Biochemist: The target is a nucleotidyltransferase domain protein from Clostridia: MNSIHDILLGFSQDVKRILGDKLTKIILYGSYARGEERVNSDIDIMILTTLTEAEIEKVETTVFDLAFDYEMRYFVEISVIIKNEEHFNYWLGALPFYDNVKKEGILING

The starting nanobody, numbered sequentially, is: QVQLQESGGGLVQAGGSLRLSCAASGNISSNDIYGWYRQAPGKEREFVAAIITPRMAEYADSVKGRFTISRDNAKNTVYLQMNSLKPEDTAVYYCASVDDHYWGQGTQVTVSS

This is the structural model for those sequences.
Amino acid sequence: MNSIHDILLGFSQDVKRILGDKLTKIILYGSYARGEERVNSDIDIMILTTLTEAEIEKVETTVFDLAFDYEMRYFVEISVIIKNEEHFNYWLGALPFYDNVKKEGILING
Amino acid sequence: QVQLQESGGGLVQAGGSLRLSCAASGNISSNDIYGWYRQAPGKEREFVAAIITPRMAEYADSVKGRFTISRDNAKNTVYLQMNSLKPEDTAVYYCASVDDHYWGQGTQVTVSS
Repeated sequence: MNSIHDILLGFSQDVKRILGDKLTKIILYGSYARGEERVNSDIDIMILTTLTEAEIEKVETTVFDLAFDYEMRYFVEISVIIKNEEHFNYWLGALPFYDNVKKEGILING
Repeated sequence: QVQLQESGGGLVQAGGSLRLSCAASGNISSNDIYGWYRQAPGKEREFVAAIITPRMAEYADSVKGRFTISRDNAKNTVYLQMNSLKPEDTAVYYCASVDDHYWGQGTQVTVSS
């Protein structure tokens, strides 16, 4: 079985193919980022992009289908959230969820 | 784009309950984050609760165990159930669309002793 790191690196490269220059960051967060994962824990991924909210809505299905292919291939559960990076930064300090992703998240480079 | 309309505020005795509603006029996605914030006179607006995903919600420590955020996607509506209300919960409560940077106009909640 491929390591979680290798799986996520491959996933991130495929996300780059979908989003191109609009992709800014892919962040692992949650139990896997804290080293607290269990066998059935979701792999929590935040994708930050320069796409507008309307553009994100148009691409979400493609990215979620990609995540599903990885889930079936490697027998993992992947939870993906796609957000505009400027909006993410705007809410820092006001939304604890985003603060925790910023503080504890691990950047995944493809 | 999305407009937000809060309702359900009012005057209630300490220990009572209120349910706030936030109706969105546009389409909402299950991936959108909605939050409730509140502002008492002379204080900064503070975080109350957010629904992050269909299965994940987050609460300020001061309301945890008393307040519950929920969402009905069929009605494009986000709710805040507020139980065991205290005078310090008195504030204008605002609904926010995190993804679209929209705020509602607010609804007054007043908790009397």

Where do they meet?

Structural biologist: At a hydrophobic patch on the target, including Trp91, Leu95, Pro96, Phe97 and Tyr98, and a charged region with Glu53, Glu57, Glu60 and Lys83. All three nanobody CDR loops and some framework residues take part. Every structure and outcome here is computed, not measured.

Biochemist: What if the nanobody has asparagine in place of Ser29, tryptophan in place of Ile33 and valine in place of Ile52?

Structural biologist: That scores far below the start, with no reliable pose. Ile33 in CDR1 normally rests against target Lys83 and Tyr98, where tryptophan may be too bulky.

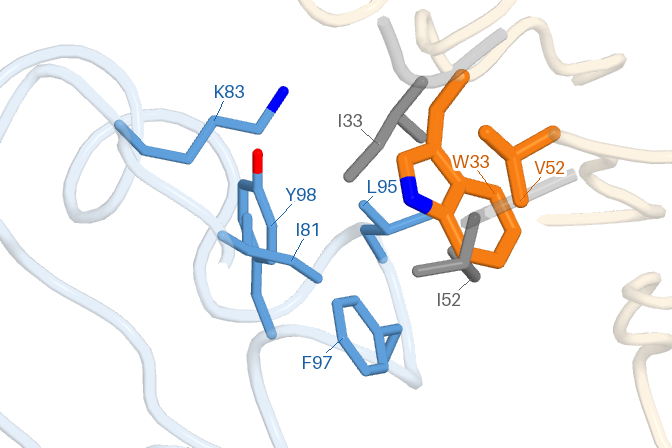
The Trp33 and Val52 mutations near target Lys83, Phe97 and Tyr98, with old side chains gray, new ones orange and target residues blue. Here and below, any dashes link polar atoms that lie close in one sampled model; a bond that most other predictions lack is treated as absent in the text.

Biochemist: Methionine in place of Glu58, with glycine in place of both Ser97 and Val98?

Structural biologist: Far below the start, and placement is uncertain. Glycine strips away CDR3's Val98 side chain, which touches target Trp91, Leu95 and Tyr98. Methionine cannot replicate Glu58's hydrogen bond to the target's Phe97 backbone.

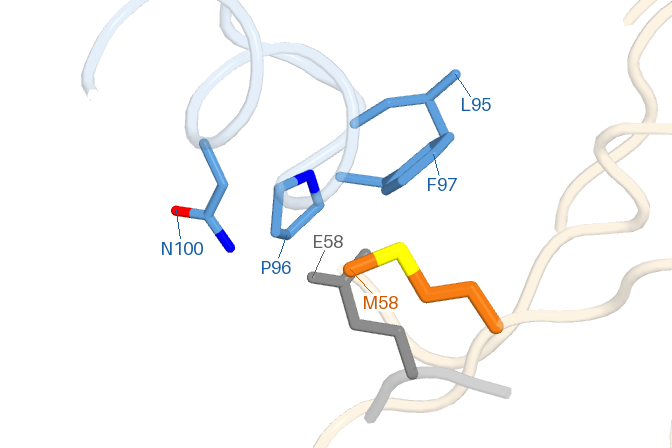
The Met58 mutation near target Pro96 and Phe97.

Biochemist: Leucine in place of Ile33, tryptophan in place of Glu58 and asparagine in place of Ser97?

Structural biologist: Predicted binding diminishes sharply. Without a trustworthy pose, the cause is unclear.

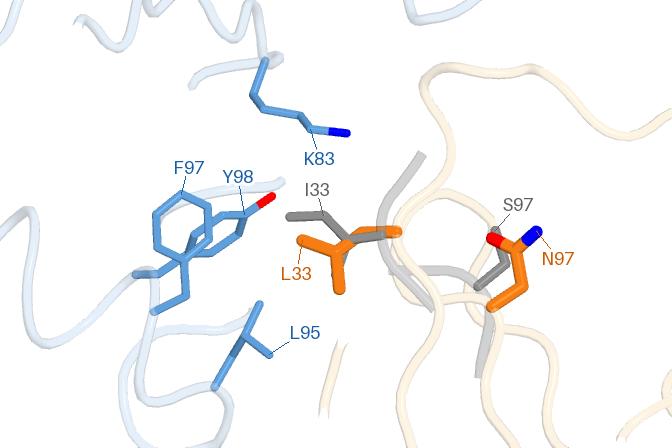
The Leu33 and Asn97 mutations near target Lys83 and Tyr98.

Biochemist: Asparagine in place of Ser29, glutamine in place of Ser97 and tyrosine in place of Asp100?

Structural biologist: The modelled interface improves, making this the running best. Asn29 gains contact with target Glu57 and a hydrogen bond to Glu60. Tyr100 lies against target Glu53 and bonds to the Ala54 backbone, while Gln97 makes no lasting contact. Removing an acid near Glu53 may help.

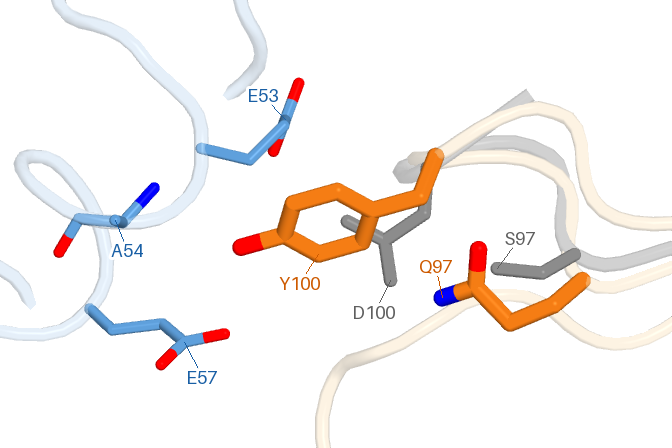
The Tyr100 and Gln97 mutations, with target Glu53, Ala54 and Glu57.

Biochemist: Leucine in place of Met56, and aspartate in place of both Glu58 and His101?

Structural biologist: This scores above the running best and replaces it. In CDR2, Leu56 still touches target Phe97, and the shorter Asp58 keeps the backbone hydrogen bond. Position 101 switches its hydrogen bond from target Trp91 to Tyr90. Such similar contacts don't explain the gain.

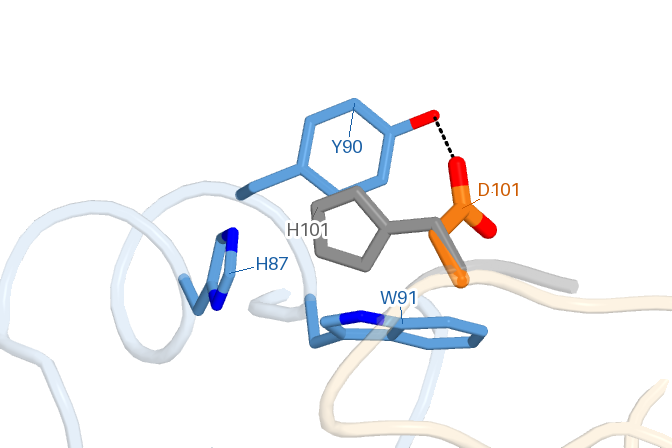
The Asp101 mutation near target His87, Tyr90 and Trp91.

Biochemist: Aspartate in place of Asn31, tyrosine in place of Ile33 and valine in place of Ile52?

Structural biologist: It falls far below the running best, with no dependable pose. Asn31 hydrogen-bonds to target Glu60, which would probably repel aspartate, and tyrosine may crowd position 33.

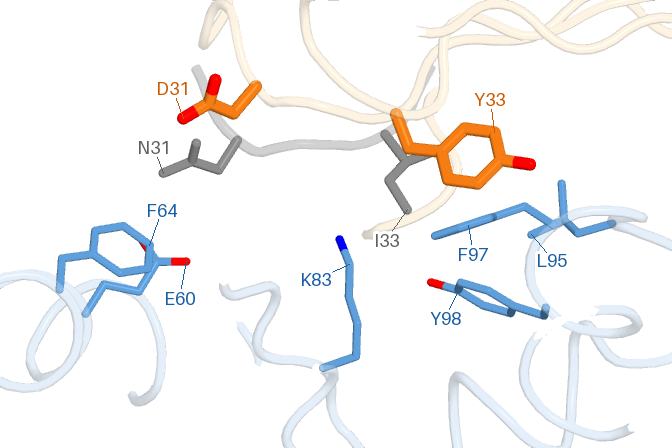
The Tyr33 and Asp31 mutations near target Glu60, Lys83 and Tyr98.

Biochemist: Serine in place of Asn29, methionine in place of Tyr34 and asparagine in place of Tyr100?

Structural biologist: It scores about level, so the running best stays. Positions 29 and 100 largely let go of the target's glutamates, while Ile33 gains target Leu95. Neither Asn29 nor Tyr100 seems indispensable.

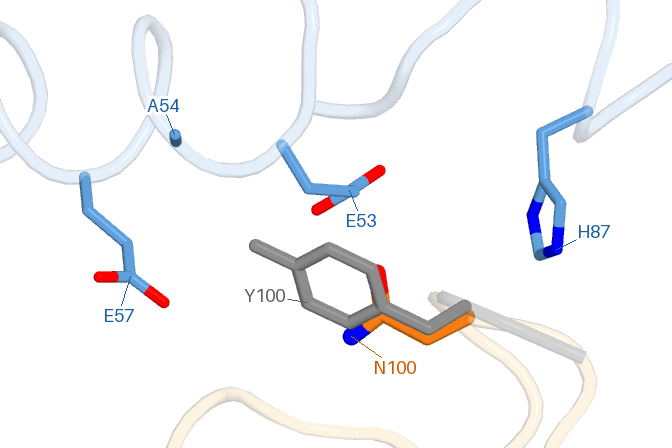
The Asn100 mutation near target Glu53 and Glu57.

Biochemist: Serine in place of Asp32, with methionine in place of Tyr34?

Structural biologist: The pair is predicted to boost binding and becomes the running best. Asp32 sits near target Glu57, so neutral serine plausibly relieves repulsion. Met34 makes no lasting target contact, but Ile33 again reaches Leu95. Asp101 loses its bond to target Tyr90.

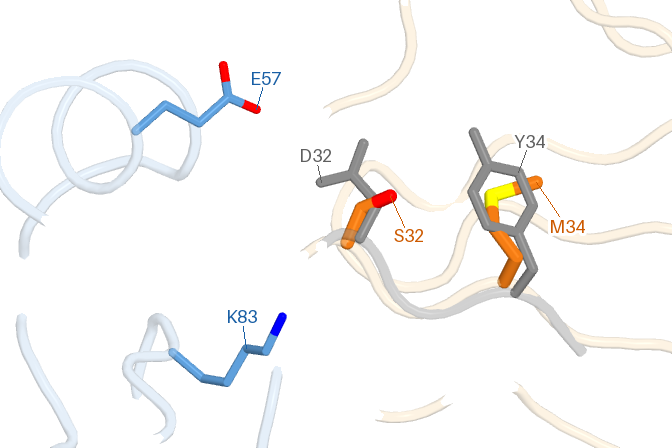
The Ser32 and Met34 mutations, with target Glu57 and Lys83.

Biochemist: Tyrosine in place of Asn29, valine in place of Ile33 and asparagine in place of Asp99?

Structural biologist: The modelled interface deteriorates. Tyr29 touches more of the target, but the smaller Val33 loses target Leu95 and Tyr98, and Asn99 forfeits the salt bridge to Lys83. Those losses probably outweigh the gain.

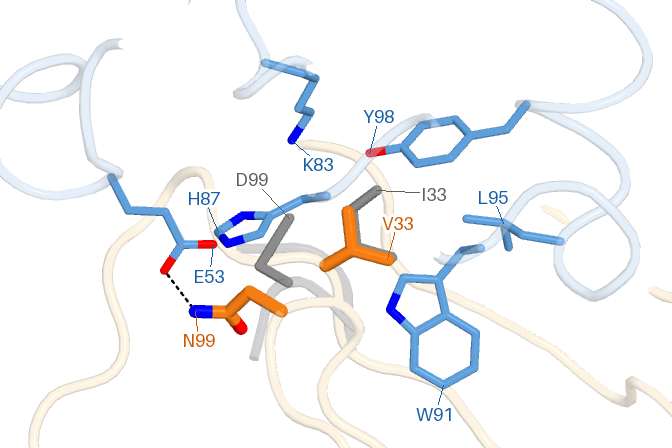
The Asn99 and Val33 mutations near target Lys83, Leu95 and Tyr98, with the old binder overlaid on the new pose.

Biochemist: Leucine in place of Ile52 and threonine in place of Asp101?

Structural biologist: That scores below the running best. Thr101 bonds to target His87 and Trp91, and Leu52 retains Phe97. However, the nanobody's Ile33, Thr53 and Leu56 each lose a hydrophobic contact, perhaps because leucine's different branching disturbs its neighbours.

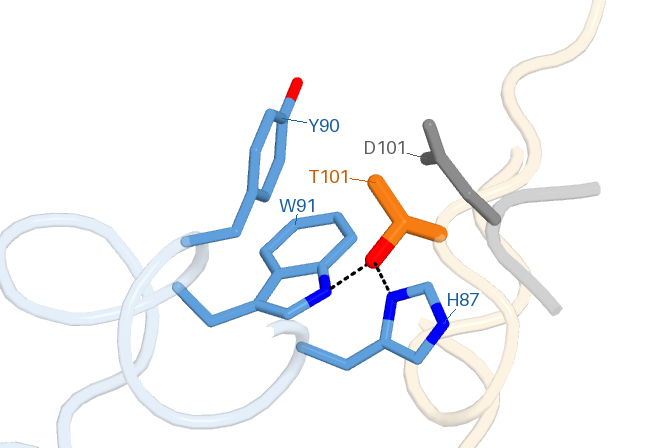
The Thr101 mutation near target His87, Tyr90 and Trp91.

Biochemist: Glutamate in place of Asp58, phenylalanine in place of Val98 and lysine in place of Asp99?

Structural biologist: Predicted binding diminishes greatly, and no convincing pose emerges. Lysine would put a positive charge beside target Lys83, and phenylalanine may crowd target Trp91.

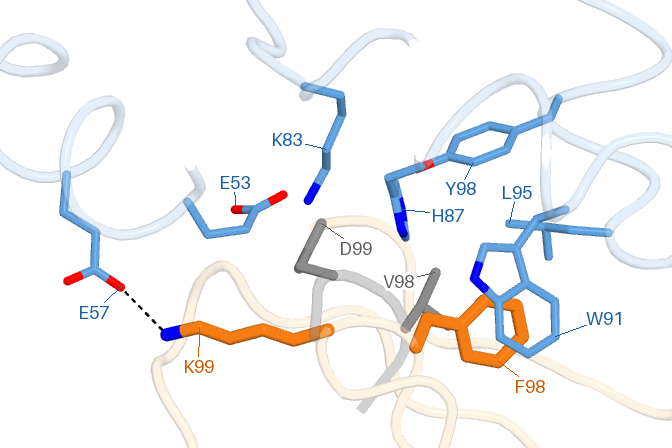
The Lys99 and Phe98 mutations near target Lys83 and Trp91.

Biochemist: Tyrosine in place of Ile33, methionine in place of Ile52 and lysine in place of Tyr100?

Structural biologist: This lands far below the running best, without a settled pose. Lysine might suit the target's glutamates, but any benefit could be masked by an oversized ring at 33.

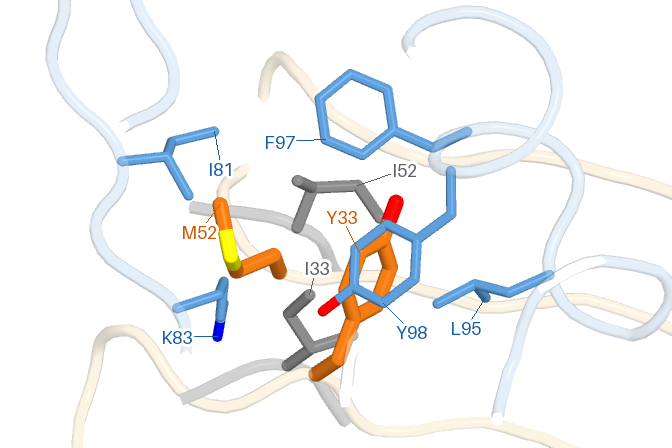
The Tyr33 and Met52 mutations near target Phe97 and Tyr98.

Biochemist: Serine in place of Thr53, proline in place of Val98 and tyrosine in place of Asp99?

Structural biologist: The modelled interface deteriorates. The pose shifts: Pro98 makes its backbone bond to target Tyr90 instead of Trp91, and Tyr99 trades the salt bridge for contact with target His87 and Tyr90. Ser53, lacking threonine's methyl, only grazes target Ile81.

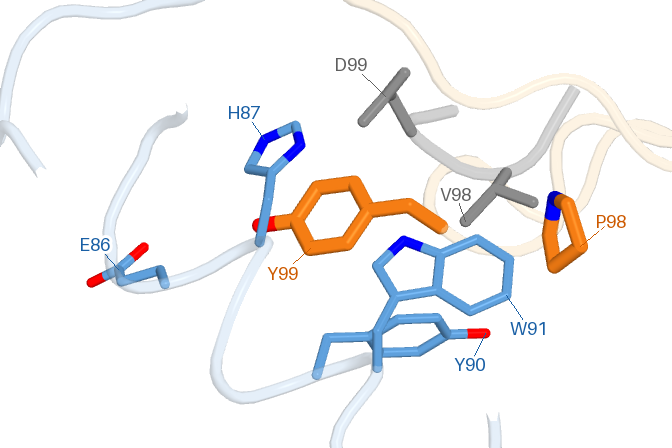
The Tyr99 and Pro98 mutations near target His87, Tyr90 and Trp91, with the old binder overlaid on the new pose.

Biochemist: Isoleucine in place of Asn29, proline in place of Asn31 and serine in place of Asp101?

Structural biologist: It scores far below the running best. Pro31 gives up target Glu60 and Phe64, and Ile29 hardly reaches Glu57. Ser101's new bonds to target His87 and Trp91 apparently cannot compensate.

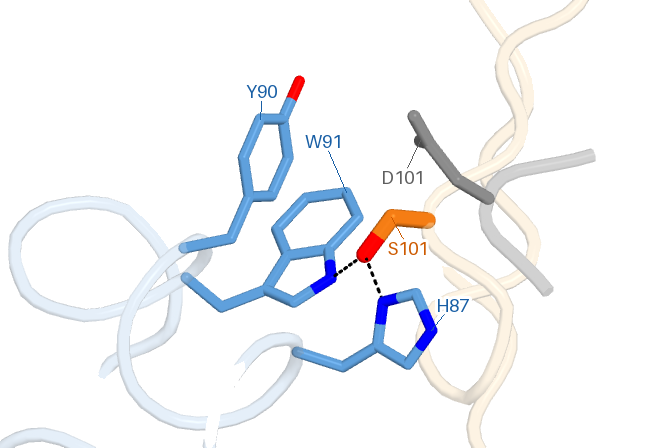
The Ser101 mutation near target His87, Tyr90 and Trp91.

Biochemist: Leucine in place of both Ile33 and Ile52, with serine in place of Asp101?

Structural biologist: Predicted binding diminishes steeply. The leucines keep their hydrophobic partners, but target Lys83 loses close contact with positions 33 and 99, and Ser101 merely brushes Trp91. Shape seems to matter as well as hydrophobicity.

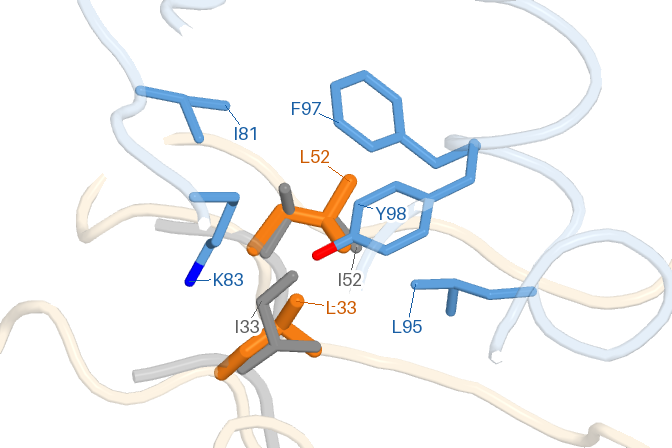
The Leu33 and Leu52 mutations near target Lys83, Phe97 and Tyr98.

Biochemist: Leucine in place of both Ile52 and Val98, with lysine in place of Asp99?

Structural biologist: Far below the running best, with no credible pose. Lysine again replaces the salt-bridge partner of target Lys83, though the leucines may share the blame.

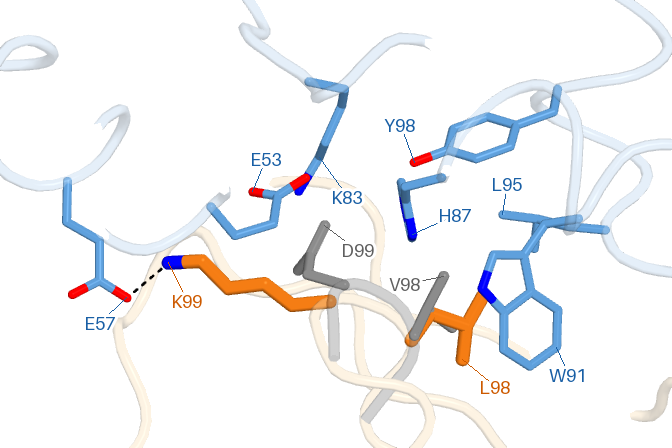
The Lys99 and Leu98 mutations near target Lys83 and Trp91.

Biochemist: Glutamate in place of Ile33, isoleucine in place of Val98 and histidine in place of Asp99?

Structural biologist: The modelled interface deteriorates badly. Ile98 holds target Trp91, and Glu33 takes over the Lys83 salt bridge that His99 cannot keep. But a charge now occupies isoleucine's hydrophobic niche, probably at a cost in shed water.

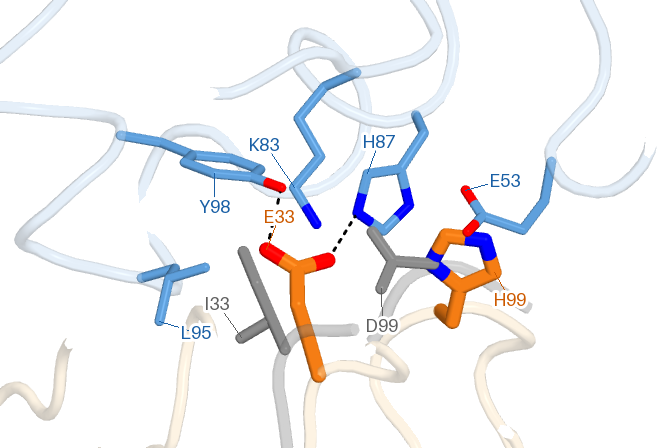
The Glu33 and His99 mutations near target Lys83, His87 and Tyr98.

Biochemist: Tyrosine in place of Asp99 and methionine in place of Asp101?

Structural biologist: The pair scores far below the running best. Tyr99 touches target Glu53 and His87, and Met101 lies against Tyr90 and Trp91, but that may not offset the missing salt bridge.

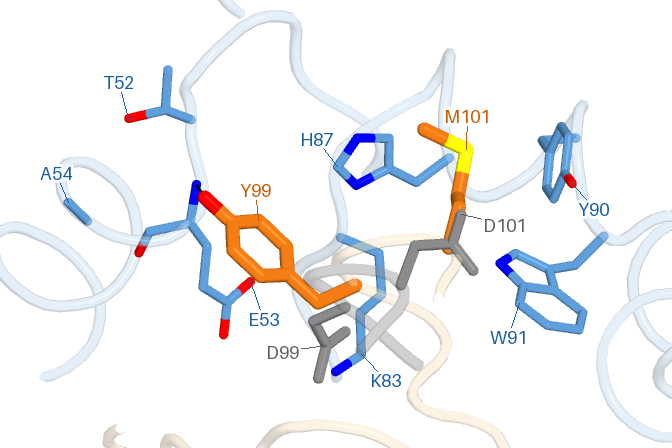
The Tyr99 and Met101 mutations near target Glu53, Lys83 and Trp91.

Biochemist: Isoleucine in place of Asp99 and glutamate in place of Asp101?

Structural biologist: Predicted binding diminishes markedly, and the pose is unresolved. Isoleucine cannot pair with target Lys83's charge, a likely contributor.

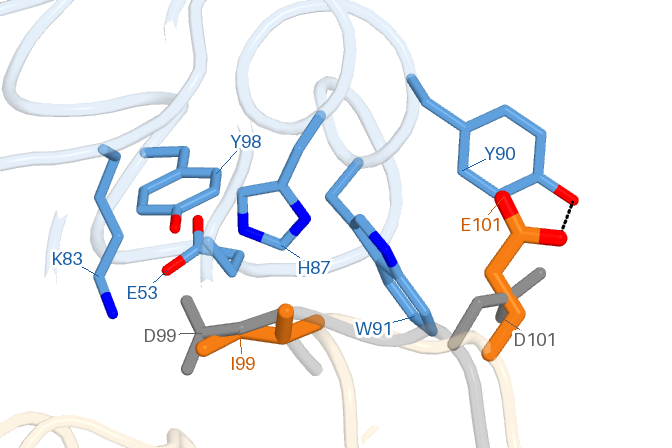
The Ile99 and Glu101 mutations near target Lys83, Tyr90 and Trp91.

Biochemist: Which design comes out best overall?

Structural biologist: The one carrying Asn29, Ser32, Met34, Leu56, Asp58, Gln97, Tyr100 and Asp101. It scores far above the start, with a confidently predicted interface: QVQLQESGGGLVQAGGSLRLSCAASGNINSNSIMGWYRQAPGKEREFVAAIITPRLADYADSVKGRFTISRDNAKNTVYLQMNSLKPEDTAVYYCAQVDYDYWGQGTQVTVSS

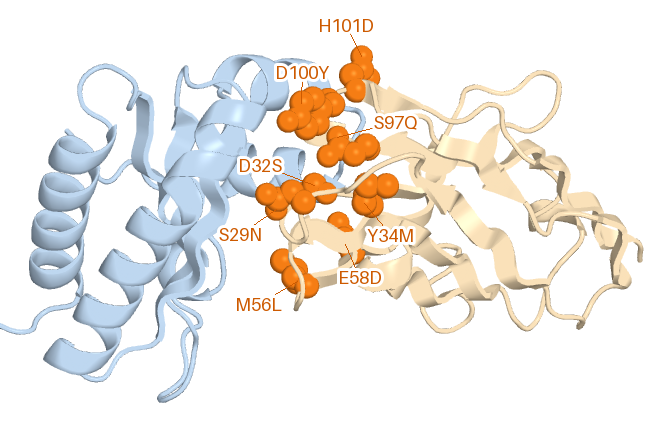
The final complex, with the target pale blue, the nanobody pale orange and side chains that differ from the start as orange spheres.

Biochemist: So what does this target want?

Structural biologist: The predictions favor closely fitting hydrophobic side chains: Ile33 against target Lys83, Leu95 and Tyr98, Ile52 and Leu56 against Phe97, and Val98 against Trp91. The nanobody's framework residues Tyr37, Phe47 and Trp103 cover more of that patch.

For polar contacts, they favor Asp99 paired with target Lys83, Asn31 bonded to Glu60 and Asp58 bonded to the Phe97 backbone. Neutral residues at nanobody positions 32 and 100 appear to suit the target's glutamates.

They disfavor resizing or rebranching positions 33, 52 and 98, placing a charge at 33, and giving up Asn31 or Asp99, even for extra contacts elsewhere. Since every mutant combines mutations, each single-position preference remains an inference.